# Substitutions in a minibinder against an Actinoallomurus DUF4232 domain-containing protein

Target sequence: MRDNTRRRMQIAVVTGAVAAGSIAAAMPAMAATTSATPACKAANLKVSLNKRIDPGAGQRYTTLDFRNTGKKACVLRNGLKGFTYLVKGKEGGAPSVPVHAYGDKGLGYSAKQAVVLKPGKHGKVGHLVIHWNVVSTPLITPQSLRFALPAGGGYTALPWKQLVGGDHRLGLGRLSA

Starting binder: DSLDEMIKKIVNLVIYLLKKILEKLKEKGNEESIKLAIIINIVIDIIADLYQEYLKKKEEEKQ

Structure prediction before any mutation:
């Protein structure tokens, strides 16, 4: 699991300052490659909650993990929206609850972050840092979490059995692979 | 069912009160208040974890 991204993924053909011409020549090719990769769609992603949940100061920290289950590479961008908890209703209760998701720069959030997810066993898992609290009463335990992928990728959902605060806030951090 | 609701109410009340104490300690901000706040945060984390484990076991019993 130790991912040596800096070793391999950096393409650390470090583009030294003197290689300005080389840098310029490489930039168009990299830009074209990036722009040609389609956005990830819900039908081709599996989302899961990382089981390693770290507590601290009434907060819980982990990642949402994204795996490409399709046949083509796709780009996942930070900026997920439309979060809702799906909860078990009581008599007259609502089955869904809007979640206030926000970018937390202290956890590395940037709306410009994007990762390319390759399919198959050689594909990297995308990781989105998330956190929520267990101090805003009343606490609830949802059944699942639902949200929209960027760029019209559709809605996806995952089981969510974690106790969450009644203010329904979800912090979003760094997206990486 | 009625025991589960009582436990739920007690847990929520305890955490609410601990949170209110934390708010007062943060307003003070002196070293003694900071040390106590650390302990209270640990207690909140433990209570929340125990309650979540309780809920998980109750769910498994229904299966």
């Amino acid at each position: 699991m130790r991912d040596n991204t800096r070793r391999r993924m950096q393409i650390a053909v470090v583009t030294g300052a003197v290689a300005a011409g080389s840098i310029a020549a490489a930039m168009p090719a990299m830009a074209a490659t990036t722009s040609a990769t389609p956005a990830c769609k819900a039908a081709n992603l599996k989302v899961s909650l990382n089981k390693r949940i770290d507590p601290g100061a009434g907060q819980r920290y982990t990642t949402l993990d994204f795996r490409n289950t399709g046949k083509k590479a796709c780009v996942l961008r930070n900026g997920l929206k439309g979060f809702t908890y799906l909860v078990k209703g009581k008599e007259g209760g609502a089955p869904s609850v809007p979640v206030h998701a926000y970018g937390d720069k202290g956890l590395g959030y940037s709306a410009k972050q994007a990762v390319v997810l390759k399919p198959g066993k050689h594909g990297k898992v995308g990781h989105l840092v998330i956190h929520w609290n267990v101090v805003s009463t009343p606490l609830i335990t949802p059944q699942s979490l639902r949200f929209a992928l960027p760029a019209g990728g559709g809605y996806t959902a995952l089981p969510w059995k974690q106790l969450v605060g009644g203010d329904h806030r979800l912090g979003l951090g760094r997206l990486s692979a | 069912d009625s025991l589960d609701e009582m436990i739920k109410k007690i847990v929520n009340l305890v955490i609410y009160l601990l949170k209110k104490i934390l708010e007062k300690l943060k307003e003070k901000g002196n070293e003694e208040s900071i040390k106590l706040a650390i302990i209270i945060n640990i207690v909140i984390d433990i209570i929340a974890d125990l309650y979540q484990e309780y809920l998980k076991k109750k769910e498994e019993e229904k299966q």

Every structure and outcome here is a computer prediction, not a laboratory measurement.

## K19Q/D45N/Y51F

Does K19Q/D45N/Y51F hurt binding?

Result: Yes, predicted binding falls sharply. In the starting binder, our working design, D45 forms a salt bridge with target R60 and hydrogen-bonds to the backbone of target A57 and G58. Binder Y51 rests against target L163, while K19 grazes target V135. The mutant cannot be placed reliably, so no single substitution takes the blame.

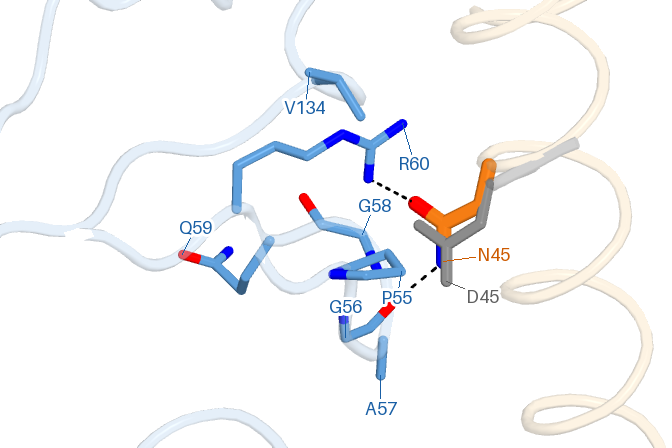
D45N near target A57, G58 and R60, with the old side chain gray, the new one orange and target residues blue. The close-ups each come from a single predicted structure, whose polar contacts are dashed; the text counts only contacts that most of the models share.

## L55V/K56D

Does L55V/K56D improve binding?

Result: No, predicted binding is much worse. Binder L55 only brushes target T141 and L163, and K56 has no steady partner. These sparse contacts do not explain why the mutant finds no convincing position.

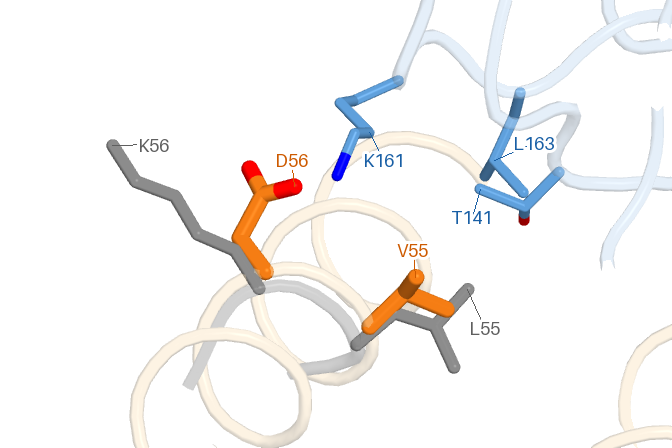
L55V/K56D with target T141, K161 and L163.

## D45N/L55Q

Is D45N/L55Q tolerated without loss of affinity?

Result: No, predicted affinity drops. Binder N45 hydrogen-bonds to target R60, but the salt bridge and the bonds to target A57 and G58 disappear. Binder Q55 gains a hydrogen bond to target T141, while Q52 loses packing against target L163. Removing the charge at 45 probably outweighs the new bond.

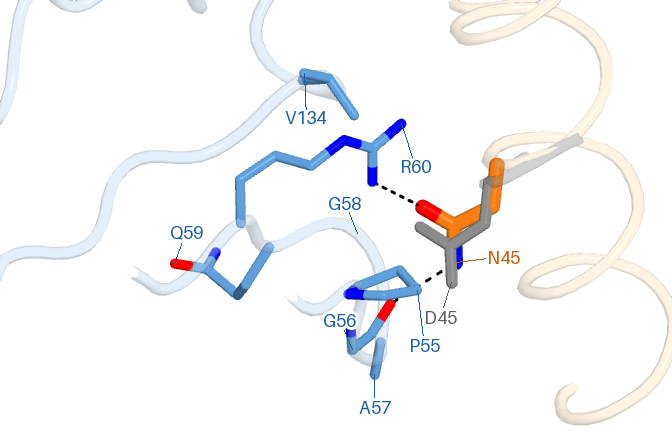
D45N beside target A57, G58 and R60.

## N12F/Y51M

Does the N12F/Y51M mutant gain or lose affinity?

Result: It loses heavily in the prediction and has no dependable placement. Binder N12 lies against target T137 and P138 and hydrogen-bonds to the backbone of target L139. Phenylalanine lacks its polar amide, and methionine removes the ring beside target L163; either could matter.

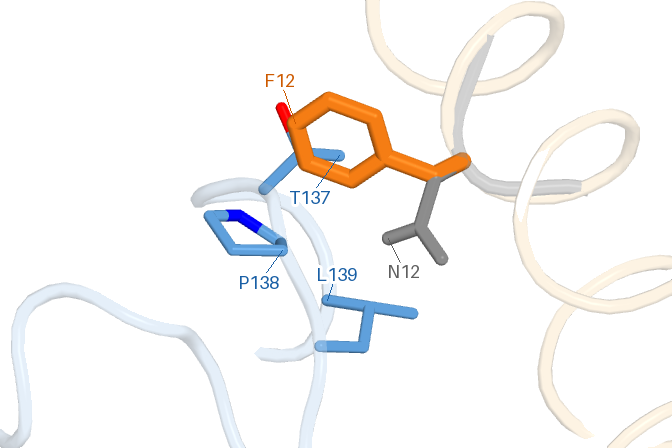
N12F overlaid on the earlier pose, with target T137, P138 and L139.

## Y16F/A48S

Does Y16F/A48S hurt binding?

Result: Yes, modelled binding suffers greatly, leaving the complex uncertain. Binder Y16, against target T137, loses its hydroxyl, while A48 gains one. Serine may suit its greasy neighbour, target V134, less well than alanine does.

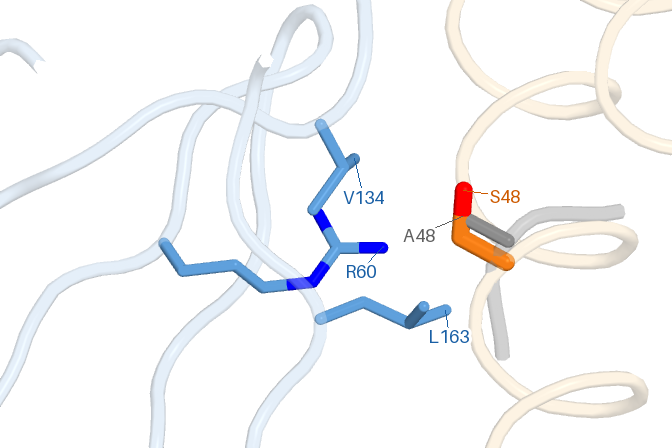
A48S with target R60, V134 and L163.

## K19M/K62E

Does K19M/K62E improve binding?

Result: Yes, predicted binding improves, and this mutant becomes the working design. Binder M19 settles against target V135, which lysine only grazed, and K62E removes a positive charge near target K88. A better hydrophobic match and less repulsion may both contribute. Binder E59 gains packing against target K161, while Y16 and I44 loosen from target T137 and V135, respectively.

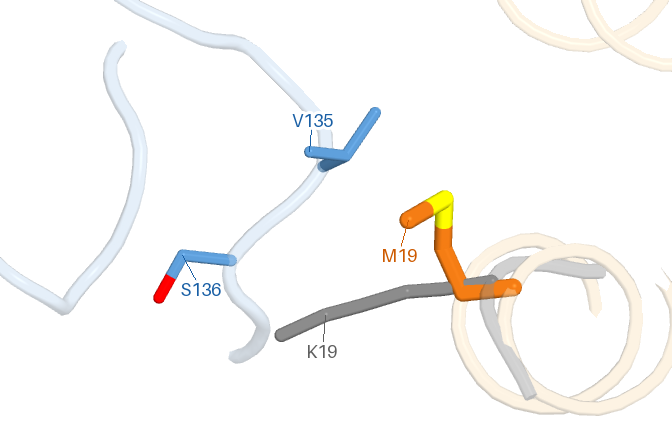
K19M beside target V135 and S136.

## Y16D/Q52N

Is Y16D/Q52N tolerated without loss of affinity?

Result: No, predicted affinity falls steeply. Binder N52 keeps hydrogen bonds to target Q162 and L163 but no longer nestles against Q162, perhaps because it is shorter. Binder D16 skims target T137 as tyrosine did, and N12 loses its packing there.

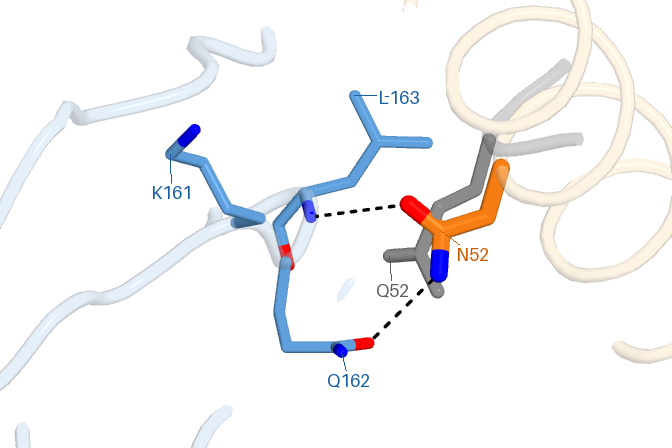
Q52N with target K161, Q162 and L163.

## Y16D/I47V

Does the Y16D/I47V mutant gain or lose affinity?

Result: Neither; predicted affinity is about the same, and the working design stays. Binder D16 now sits against target T137 and hydrogen-bonds to it, while position 47 makes no lasting contact in either form. An extra hydrogen bond need not bring a net gain.

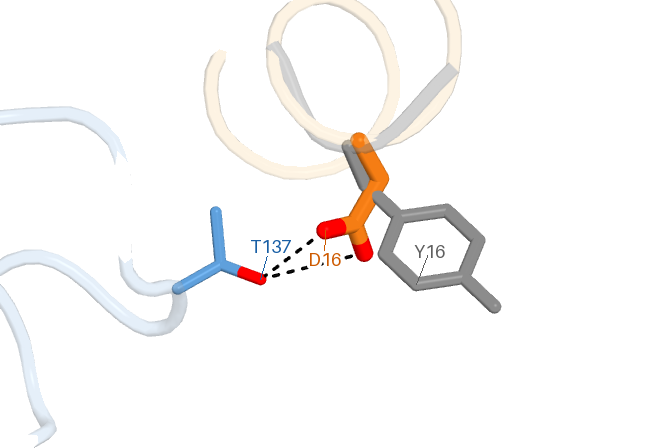
Y16D beside target T137.

## D45Y/E59R

Does D45Y/E59R hurt binding?

Result: Yes, predicted binding is far weaker, with no trustworthy arrangement of the pair. Binder D45 and E59 form salt bridges with target R60 and K161, respectively. A bulky neutral ring and a positive arginine probably spoil both pairings.

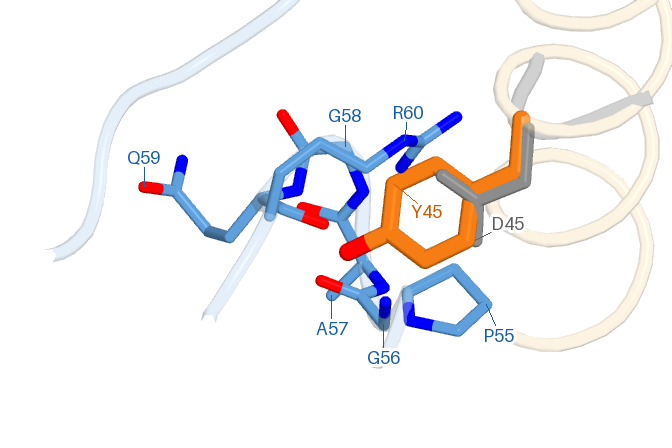
D45Y overlaid on the earlier pose, with target A57, G58 and R60.

## N12L/D49Q

Does N12L/D49Q improve binding?

Result: No, modelled binding is much worse, and the binder's position is unresolved. Leucine removes the amide near the backbone of target L139, and glutamine cannot reproduce binder D49's salt bridge to target R60. Either loss may be responsible.

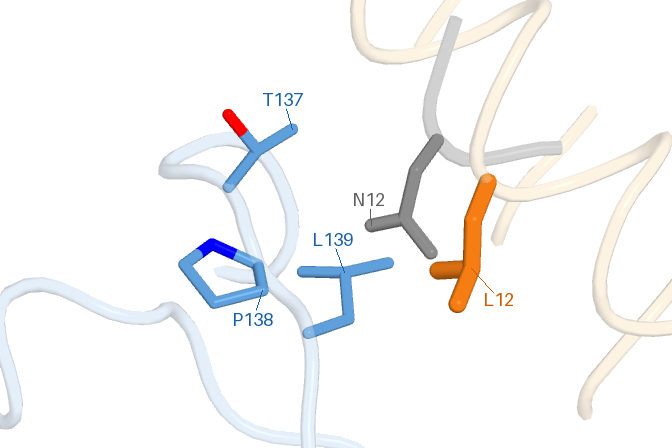
N12L with target T137, P138 and L139.

## Y51F/E59W

Is Y51F/E59W tolerated without loss of affinity?

Result: No, computed affinity declines. Binder F51 still meets target L163, and W59 lies against target T141 and K161, but the salt bridge is gone. Binder Q52 trades its hydrogen bond with target Q162 for one to the K161 backbone and loses packing against L163. Added bulk seems a poor exchange for charge pairing.

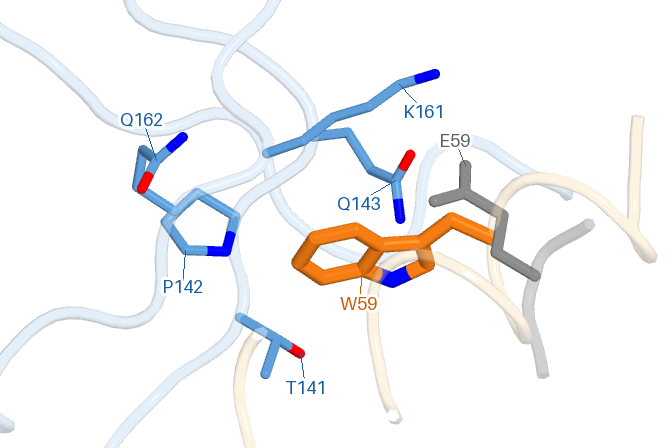
E59W near target T141, K161 and Q162.

## N12H/A37I/L55V

Does the N12H/A37I/L55V mutant gain or lose affinity?

Result: It loses predicted affinity. Binder H12 preserves the bond to the target L139 backbone, V55 rests against target T141, and I37 has no steady partner. Binder E59 loses packing against target K161, but the contacts offer little other explanation.

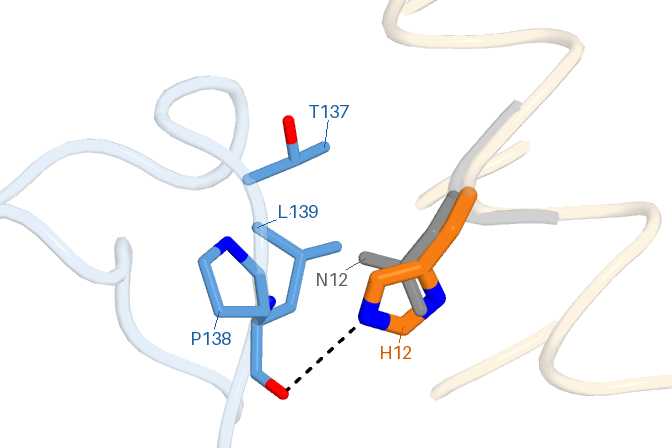
N12H beside target T137, P138 and L139.

## Y16P/A48I

Does Y16P/A48I hurt binding?

Result: Yes, predicted binding weakens. Binder I48 still meets target V134, but D45 loses its hydrogen bonds to target A57, G58 and R60. The larger side chain, one helical turn away, may displace it. Binder P16 contacts target T137, though proline could also strain the first helix.

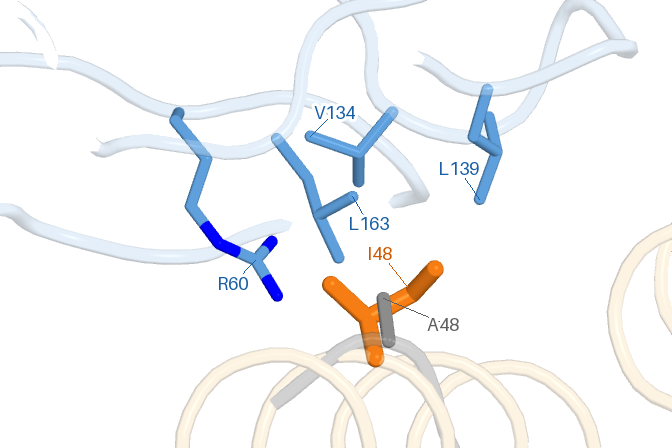
A48I with target R60, V134, L139 and L163.

## N12D/A48L

Does N12D/A48L improve binding?

Result: No, predicted binding worsens. Both new side chains keep the old contacts, and binder K8 gains a bond to the target L139 backbone. However, binder D45 loses its backbone hydrogen bond with target R60, and Q52 lets go of target Q162. Bulk at 48 may again disturb its neighbours.

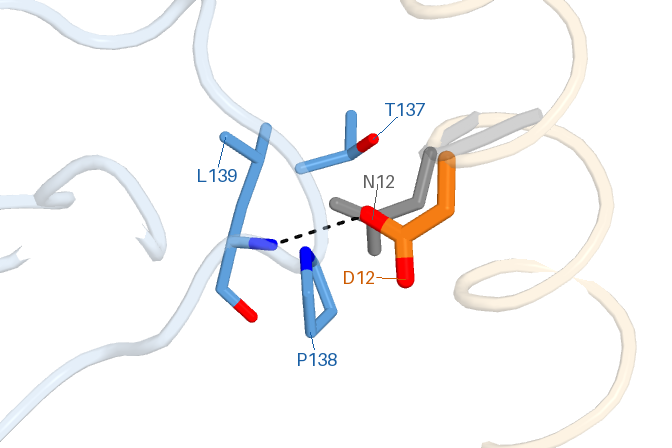
N12D with target T137, P138 and L139, the old binder overlaid on the new pose.

## S2I/Y16D/M19E

Is S2I/Y16D/M19E tolerated without loss of affinity?

Result: No, the predicted loss is large. Binder E19 still contacts target V135, but a charge against that hydrophobic side chain is plausibly costly. Binder D16 hydrogen-bonds to target T137 while N12 loses packing there, and I2 makes no steady contact.

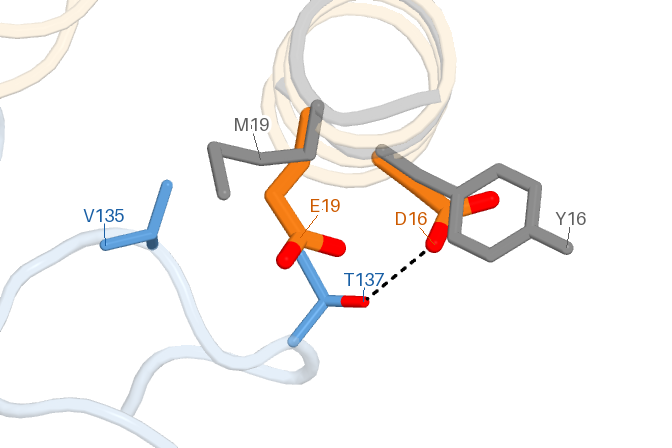
M19E and Y16D with target V135 and T137.

## Y16D/N30D/V43L

Does the Y16D/N30D/V43L mutant gain or lose affinity?

Result: Neither; modelled affinity is essentially unchanged, and these substitutions are not kept. Binder D16 again hydrogen-bonds to target T137. Binder positions 30, in a loop, and 43, in the second helix, have no regular target partner before or after.

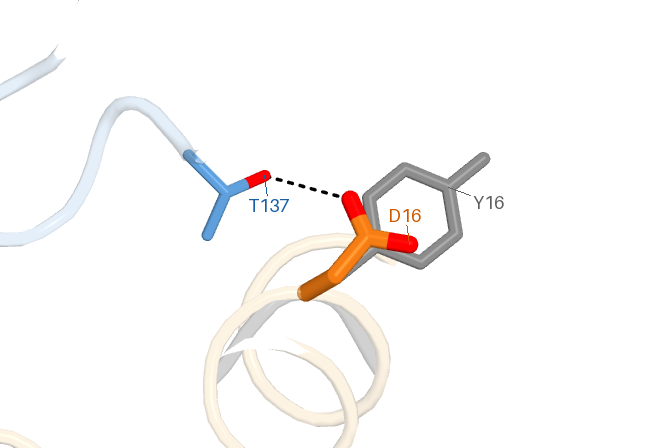
Y16D next to target T137.

## N12M/D45H/D49E

Does N12M/D45H/D49E hurt binding?

Result: Yes, predicted binding deteriorates badly, and no reliable complex emerges. Both binder aspartates facing target R60 change: histidine removes one negative charge, and glutamate extends the other. Methionine also removes the amide near target L139. Their effects cannot be separated.

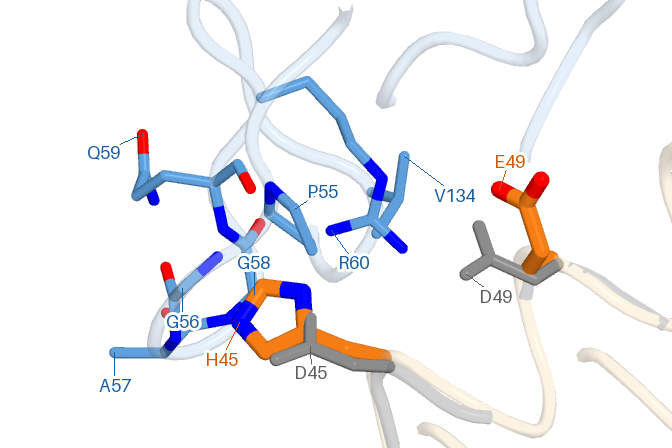
D45H/D49E overlaid on the earlier pose, with target A57, G58, R60 and V134.

## Y16D/L22K/K56D

Does Y16D/L22K/K56D improve binding?

Result: Yes, predicted binding improves, and all three are carried forward. Binder D16 hydrogen-bonds to target T137, K22 has no steady contact, and D56 just reaches target K161. Binder Q52 shifts a hydrogen bond from target Q162 to the K161 backbone. An acid near that lysine may help, but credit is uncertain: K56D fares badly alongside L55V in the starting binder, and Y16D brings no gain in other combinations.

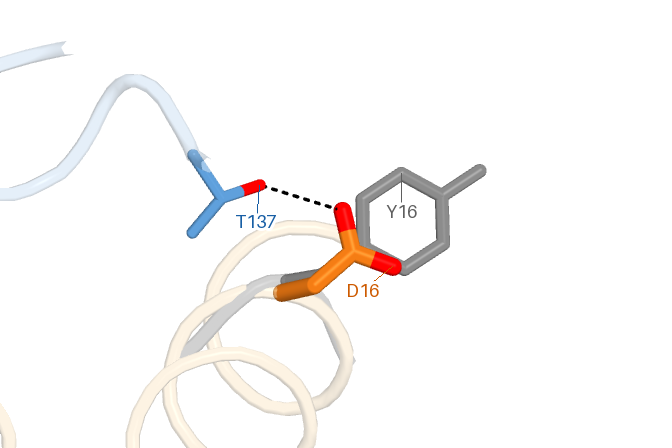
Y16D with target T137.

## The design with Y16D/K19M/L22K/K56D/K62E

The best design overall, predicted to bind far better than the start, is: DSLDEMIKKIVNLVIDLLMKIKEKLKEKGNEESIKLAIIINIVIDIIADLYQEYLDKKEEEEQ

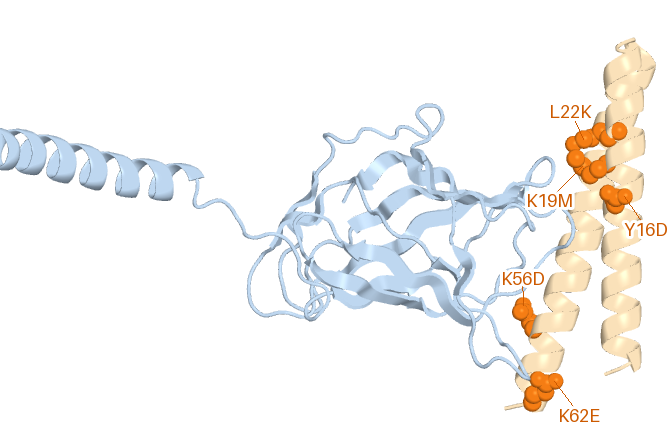
The final complex, with the target pale blue, the binder pale orange and side chains that differ from the start as orange spheres.

## What the target wants

Because every mutant combines substitutions, preferences at single positions are inferences. On the binder's second helix, the predictions favor aspartates at 45 and 49 to pair with target R60, with D45 also bonding to the backbone of target A57 and G58. They favor a small alanine at 48 against target V134, tyrosine at 51 against target L163, and glutamine at 52 along target K161 to L163. Acids at 56, 59 and 62 appear to suit the target's nearby lysines.

On the first helix, they favor asparagine at 12 for the target L139 backbone and hydrophobic I15 and M19 against target V135. Aspartate at 16 can bond to target T137, though that alone seems insufficient.

The predictions argue against removing the acids facing target R60 and K161, enlarging binder A48, shortening Q52, replacing N12, or putting a charge at binder position 19.